The surface covered by this binder was a patch of strands and loops, with aromatic side chains for a helix to lie against and charged ones close by. It belonged to the sulfur carrier subunit of molybdopterin synthase from Alphaproteobacteria.

The target sequence: MIIKYFSWVKDIVGKSEETISISPDIDTPEKLIDFLITKNEQYKKAFSKRATIKVAQNKIYISKSTKIKNDDEIAFFPPVTGG

The starting design, a minibinder of 94 residues: SEEELEIMALIIQAIYIKYLAENLVEDGRREGLLSERELALLRRKAREAKGVIRRLLRYREIGVDVEAIKRWLRRNLKIVERIYDAFKRRRRAQ

Structure prediction before any mutation:
Amino acid sequence: MIIKYFSWVKDIVGKSEETISISPDIDTPEKLIDFLITKNEQYKKAFSKRATIKVAQNKIYISKSTKIKNDDEIAFFPPVTGG
Amino acid sequence: SEEELEIMALIIQAIYIKYLAENLVEDGRREGLLSERELALLRRKAREAKGVIRRLLRYREIGVDVEAIKRWLRRNLKIVERIYDAFKRRRRAQ
């Protein structure tokens, strides 16, 4: 799985992307965020306001309950607002 | 509606281009792996993508040429992704 981080999500996580292998049990963005939060304090901080973070699967906007798989590209980004 | 869904899909593609270009500008400048010409092009594409997003968000008020926007998205996704691929190759070669 390729994960891309954009905007202030990138700034807090400290990287623009990473490649990970995930368990088949991690099959939604919500579960993926739960896993990422366990990695370190930077991830925990970045996803502390997870309700405000948007997710795309292979460049398509999805909900946090949408099924994902290990060969997907997942992007995390803030809402597009005036700033 | 089907139009609203299509417009939302175009917005997401433009957002992806903008953010990917911005990430490349930051990382490419910091690591010295992108030329000034490449950085200038990426900055321009991020600004253009922002403009596309603004127009798409107001499509009911001002109308949009959907086919022109689709052409812009296809061309510029390819441009930005080509620089992204080059950046990754250069990073691996270090």

All structures and binding effects here were predicted by computation, and experiments might show something different.

At the start, the binder's first helix laid I12, I15, Y16 and Y19 across the target's Y61, V80, F77 and F6, while its E26 and D27 formed salt bridges with target K10. The third helix met the target's K59 and E17.

## Step 1: E26→N and D27→E

Once E26→N and D27→E were in the sequence, predicted affinity was far lower. Both original acids had paired with target K10, and D27 had also hydrogen-bonded to target S16. The variant could not be placed reliably, so its contacts were unknown. Removing one charge and lengthening its neighbour may have disrupted this polar anchor. The starting design stayed.

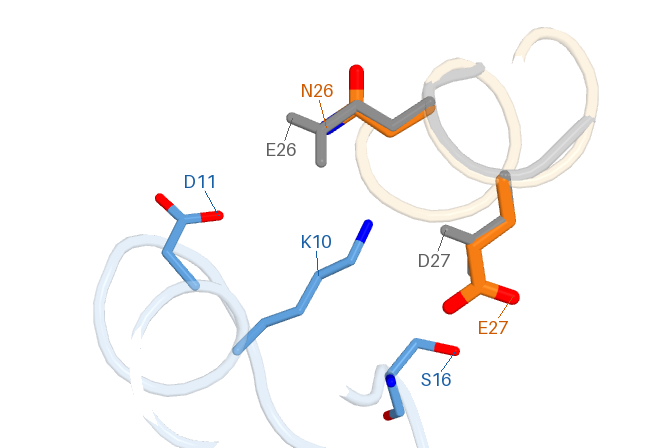
D27→E and E26→N near target K10, D11 and S16, with the variant laid onto the earlier pose, old side chains gray, new ones orange and target residues blue. Here and below, any dashes link polar atoms that lie close in one sampled model; only those that persist from model to model count as bonds in the text.

## Step 2: A9→K and Y19→G

Checked in silico, A9→K with Y19→G looked like a large upgrade. Binder position 9 had no steady target contact before or after. Binder Y19 had rested against the target's F6, S7 and F77, whereas glycine only grazed F6. Lost contacts alone could not explain a gain, but perhaps the bulky ring had kept the first helix from settling. Both substitutions were carried forward, their separate contributions unknown.

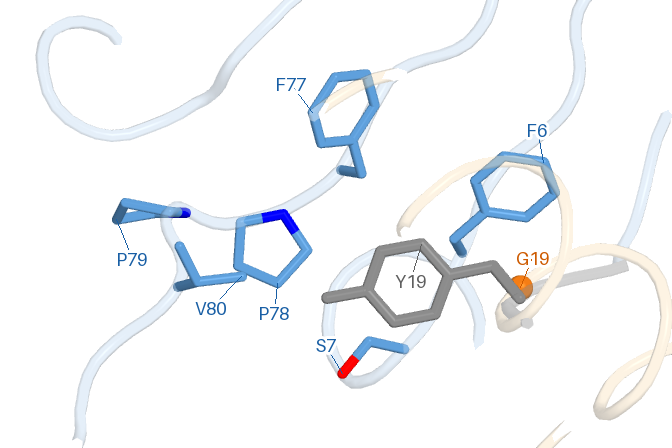
Y19→G beside target F6, S7 and F77.

## Step 3: I15→F and L20→F

When I15→F and L20→F were introduced into the best design so far, predicted binding declined sharply. Binder F15 kept the target's F77 and V80 and added P78, while binder F20 pressed more fully against target F6. However, binder Y16 lost its hydrogen bond to target K4, and binder K88 its salt bridge to target E17. The larger rings may have fitted only at the expense of those polar contacts. Neither was kept.

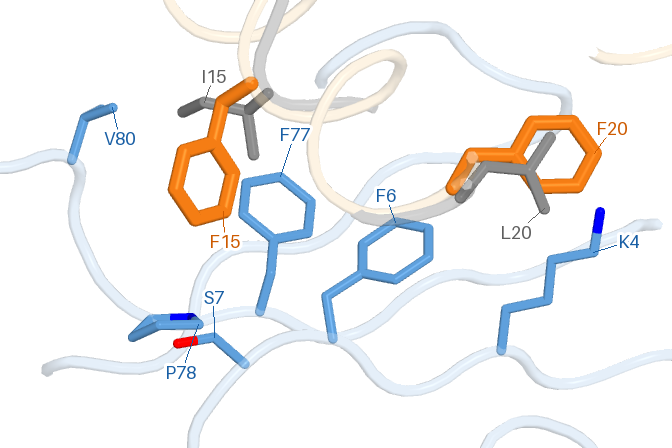
I15→F and L20→F among target K4, F6, F77, P78 and V80.

## Step 4: I12→V and E26→D

With I12→V and E26→D in place, predicted affinity was higher. Binder I12 had touched the target's Y61 and F77; valine kept only Y61, which binder M8 now reached too. Binder D26 preserved the salt bridge to target K10 and remained near the like-charged target D11. Each side chain was one carbon smaller, and either might have eased the fit. Both were carried forward.

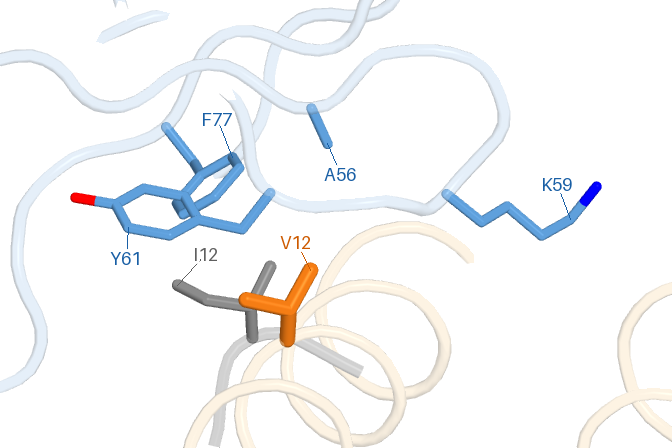
I12→V near target A56, K59, Y61 and F77.

## Step 5: L20→Q and D26→E

In silico, L20→Q with D26→E looked like a downgrade. Binder L20 had brushed target F6, and glutamine made similarly faint contact with the target's F6 and K4. Either acid at binder position 26 paired with target K10. The contacts offered no clear explanation, although a polar amide beside an aromatic ring, or a longer and more mobile acid, could have carried a cost. Both substitutions were dropped.

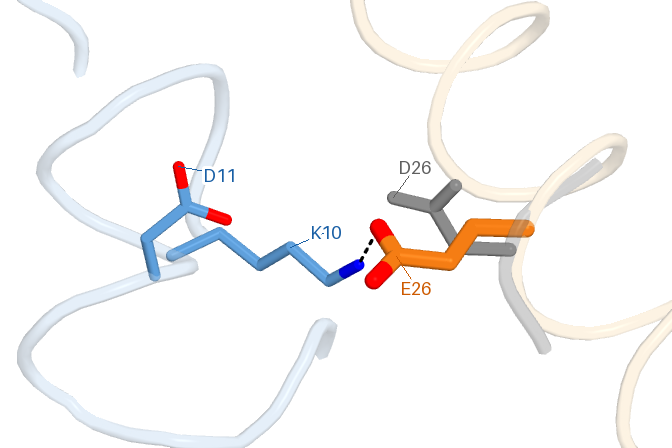
D26→E beside target K10 and D11.

## Step 6: L10→I and R60→E

When L10→I and R60→E entered the binder, modelled binding held about steady. These positions, on the first and second helices, had no lasting contact with the target in either version. That probably explained why even a charge reversal mattered so little. The best design so far was unchanged.

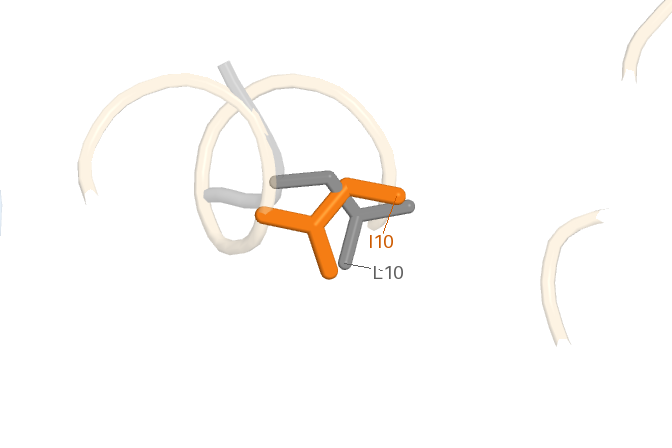
L10→I, with no target residue close enough to be drawn.

## Step 7: G19→Y and L57→S

Once G19→Y and L57→S were present, computed affinity was far lower. Binder G19 had lain lightly against target F6, and L57, on the binder's second helix, had met target V80. No dependable binding arrangement emerged for the variant. The result was consistent with tyrosine crowding position 19, but replacing a nonpolar leucine with a small, polar serine could also have been responsible. Neither was retained.

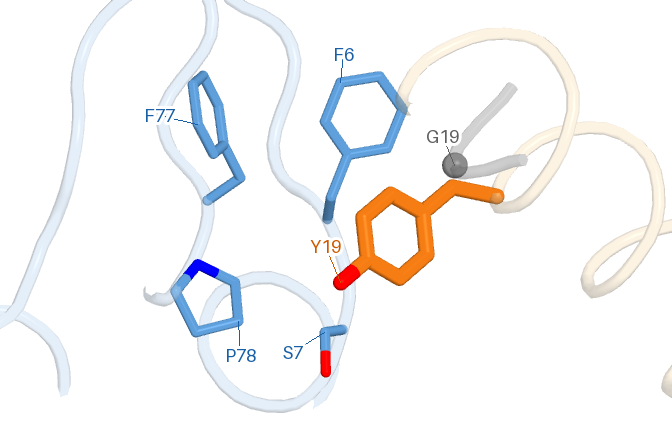
G19→Y with target F6, S7, F77 and P78.

## Step 8: L57→E

Checked computationally, L57→E alone looked like a large downgrade. Leucine had leaned on target V80, whereas glutamate found no steady partner, and the binder shifted. Hydrogen bonds from binder Y16 to target K4, and from binder N23 to the backbone of target Y5, disappeared. A nonpolar side chain here apparently helped hold the whole binder in register, so leucine stayed.

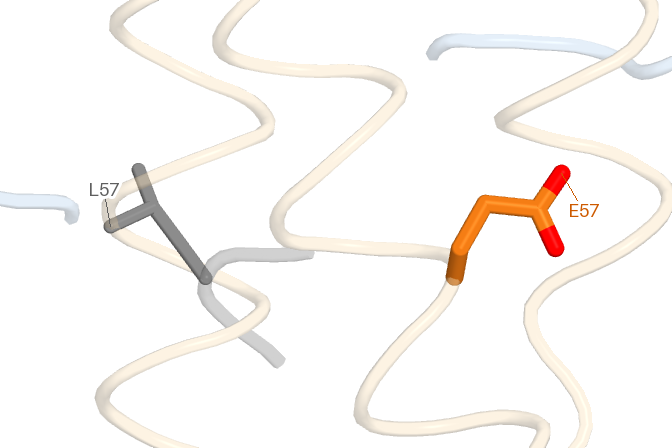
L57→E, with the old binder laid onto the new pose and no target residue near enough to be drawn.

## Step 9: I15→M

When I15→M was introduced, predicted binding improved. Methionine kept isoleucine's contacts with the target's F77 and V80. Elsewhere, binder L5 and K9 reached target Y61, and binder I11 gained contact with target V80 as binder I53 lost it. A flexible, unbranched side chain may have let the early turns of the first helix settle closer. This became the best design so far.

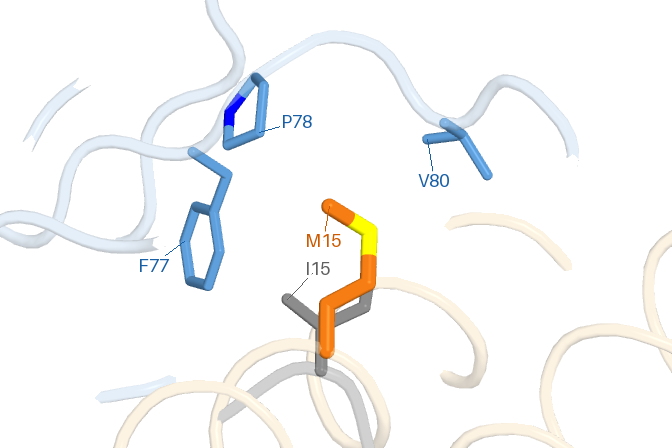
I15→M beside target F77, P78 and V80.

## Step 10: V12→L and Y84→E

With V12→L and Y84→E in the sequence, predicted affinity was lower. Leucine added target K54 to valine's contacts, but binder L5, M8 and K9 all left target Y61. On the binder's third helix, Y84 had lain against target E17 and hydrogen-bonded to it. Glutamate instead paired with target K4 while placing a negative charge beside E17. Either the disturbed packing or that repulsion might have hurt, and both substitutions were discarded.

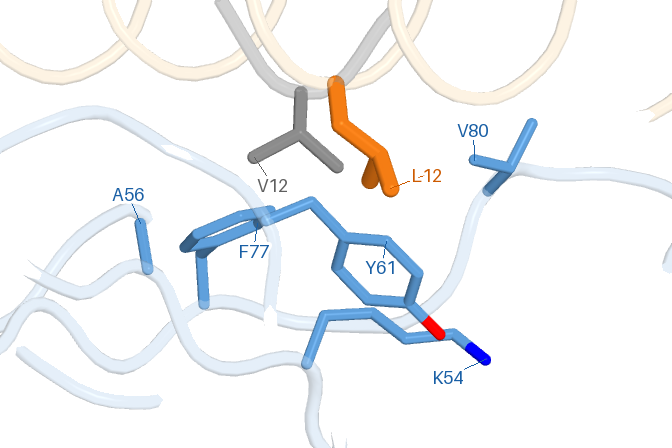
V12→L among target K54, Y61 and F77.

## Step 11: M15→K and L20→R

In silico, M15→K with L20→R looked like a steep downgrade. Lysine kept methionine's contact with target V80 but lost target F77. Arginine lay closer against the target's F6 and K4 than leucine had, bringing two positive charges together. Binder L5, M8 and K9 again lost target Y61. Positive charge plausibly suited neither site, though the pair could not be disentangled. Neither was kept.

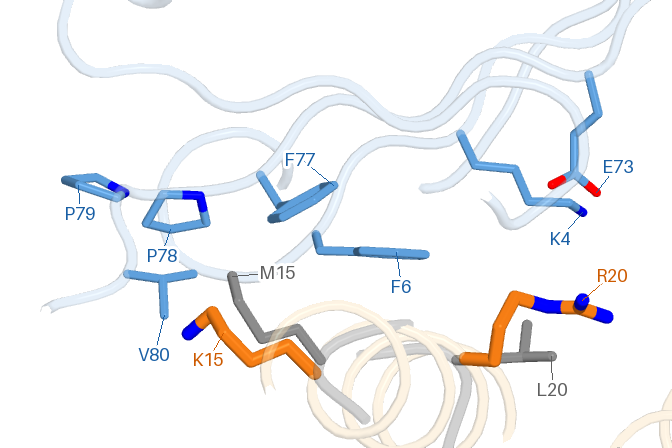
M15→K and L20→R near target K4, F6, F77 and V80.

## Step 12: Q13→A and K78→R

When Q13→A and K78→R went into the best design so far, predicted binding stayed about level. Alanine gave up only a glancing contact with target K59, and position 78 on the binder's third helix had no steady partner as either lysine or arginine. Neither position seemed to bear much load, and the substitutions were not carried forward.

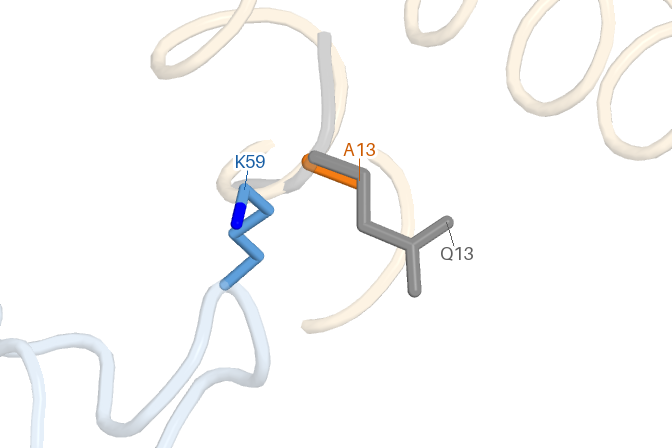
Q13→A near target K59.

## Step 13: M15→H

Once M15→H was in place, modelled affinity was much lower. Histidine still touched the target's F77 and V80, but contacts fell away along the first helix: binder L5 lost target Y61, binder Y16 lost target F77, and binder N23 lost target F6. A rigid, polar ring probably matched this greasy patch less well than a pliable chain, even with the same neighbours. Methionine stayed.

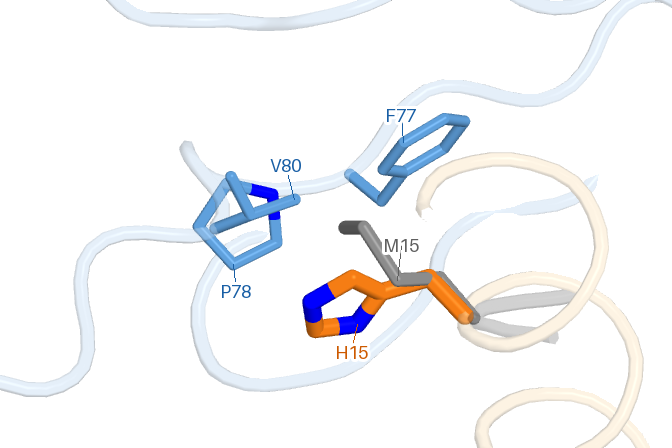
M15→H beside target F77, P78 and V80.

## Step 14: Q13→A and E81→D

Checked in silico, Q13→A with E81→D looked like a wash. Alanine again removed a faint contact with target K59, while the shorter acid on the binder's third helix maintained the salt bridge to that lysine. The pairing apparently tolerated either length. The best design so far remained as it was.

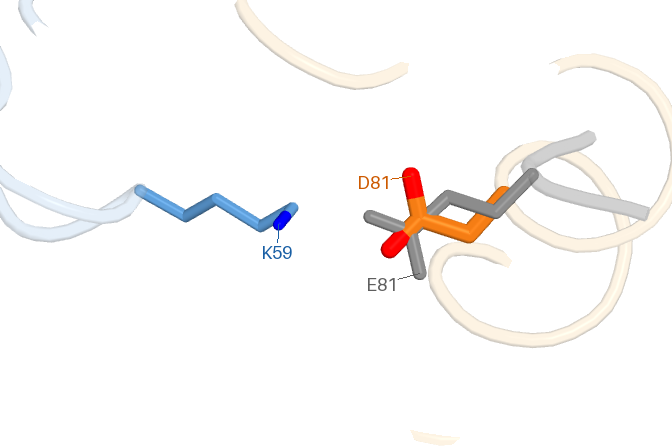
E81→D beside target K59.

## Step 15: V12→L

When V12→L was introduced on its own, predicted binding declined. Leucine kept the target's Y61 but exchanged F77 for K54, and binder L5, M8 and K9 all lost Y61. Those same three losses had appeared in step 10, suggesting that leucine nudged the start of the helix away and could have caused that decline without Y84→E. Valine was retained.

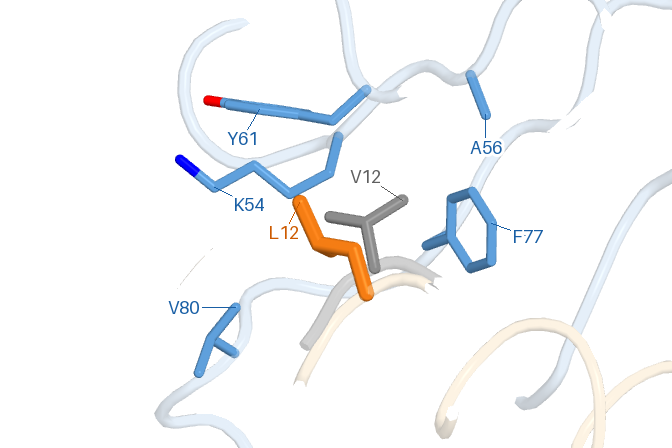
V12→L near target K54, A56, Y61 and F77.

## Step 16: V12→I

With V12→I in the sequence, predicted affinity was essentially unchanged. Like leucine, isoleucine reached target K54, but it preserved valine's contacts with the target's Y61 and F77 without dislodging the start of the helix. Since leucine and isoleucine are the same size, shape was the likelier distinction: valine and isoleucine both branch next to the backbone. Valine stayed.

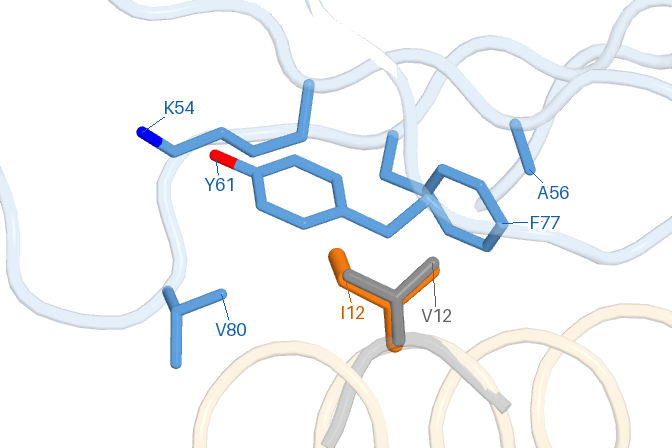
V12→I among target K54, Y61 and F77.

## Step 17: V52→L

In the computed comparison, V52→L looked like a wash. Neither side chain at this position on the binder's second helix made steady contact with the target. A modest nonpolar change away from the interface was evidently tolerated, but it was not carried forward.

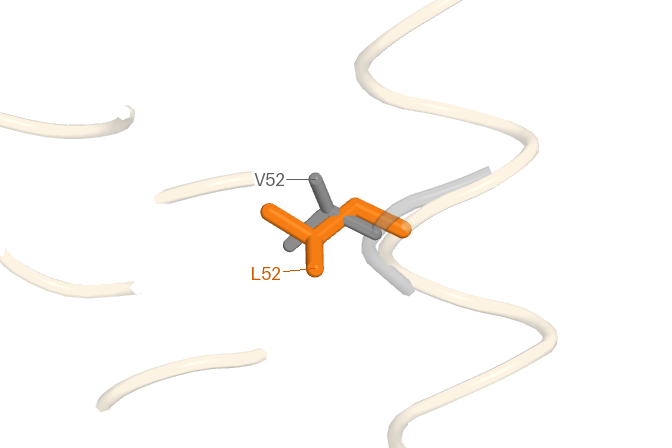
V52→L, with no target residue near enough to be drawn.

## Step 18: I11→L and L77→Y

When I11→L and L77→Y were introduced, predicted binding declined. Binder I11 had rested against target V80, a contact that leucine failed to hold. On the binder's third helix, tyrosine met target K59 just as L77 had. The lost nonpolar contact was one plausible cause and the added bulk another. Neither substitution was kept.

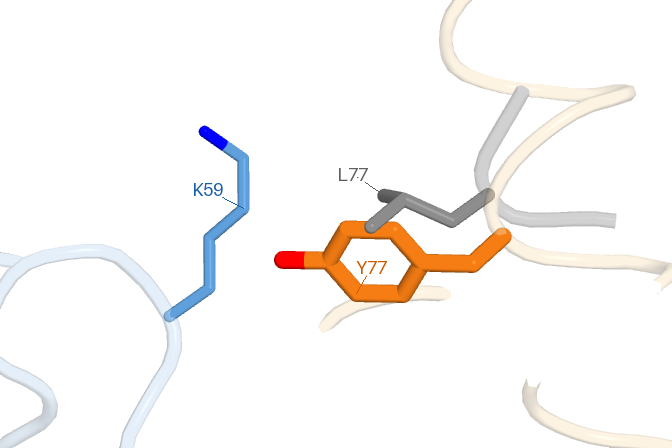
L77→Y beside target K59.

## The resulting design

The best design overall came from step 9: SEEELEIMKLIVQAMYIKGLAENLVDDGRREGLLSERELALLRRKAREAKGVIRRLLRYREIGVDVEAIKRWLRRNLKIVERIYDAFKRRRRAQ

It carried A9→K, I12→V, I15→M, Y19→G and E26→D. Its predicted binding was far better than that of the start, and its interface was modelled with confidence.

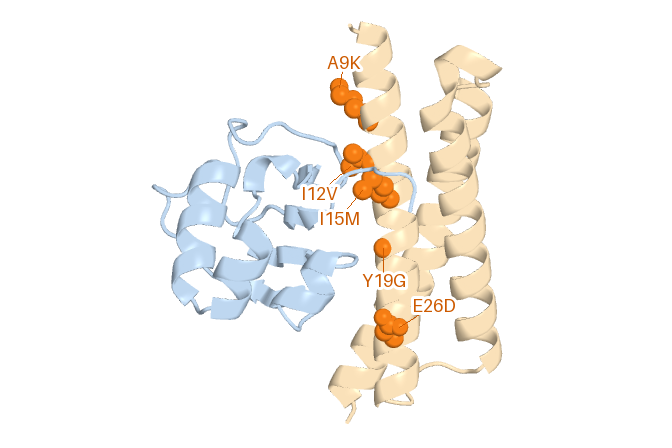
The whole final complex, with the target pale blue, the binder pale orange and side chains that differ from the start as orange spheres.

So what did this target want from a binder? The predictions favored a largely nonpolar helix face across its Y61, F77 and V80. Binder position 12 did best with valine or isoleucine and position 15 with methionine, supported by leucine at 57 and probably isoleucine at 11 against target V80. Glycine at binder position 19 and aspartate at 26 belonged to improved designs, though neither was tested alone.

Around that face, the favored design kept a set of polar anchors. Binder Y16 lay against the target's F6 and F77 and hydrogen-bonded to its K4 and E73. Binder N23, D26 and D27 engaged the target's Y5 backbone, K10 and S16, respectively. An acid of either length at binder position 81 paired with target K59, while binder Y84 and K88 held target E17.

In the binder, the predictions argued most directly against leucine at 12, histidine at 15 and glutamate at 57. Paired substitutions also cast doubt on tyrosine at 19, on aromatic or positively charged side chains at 15 and 20, and on changing the acids at 26 and 27 to asparagine and glutamate. Overall, they favored side chains that fitted the nonpolar patch while leaving the surrounding hydrogen bonds and salt bridges intact.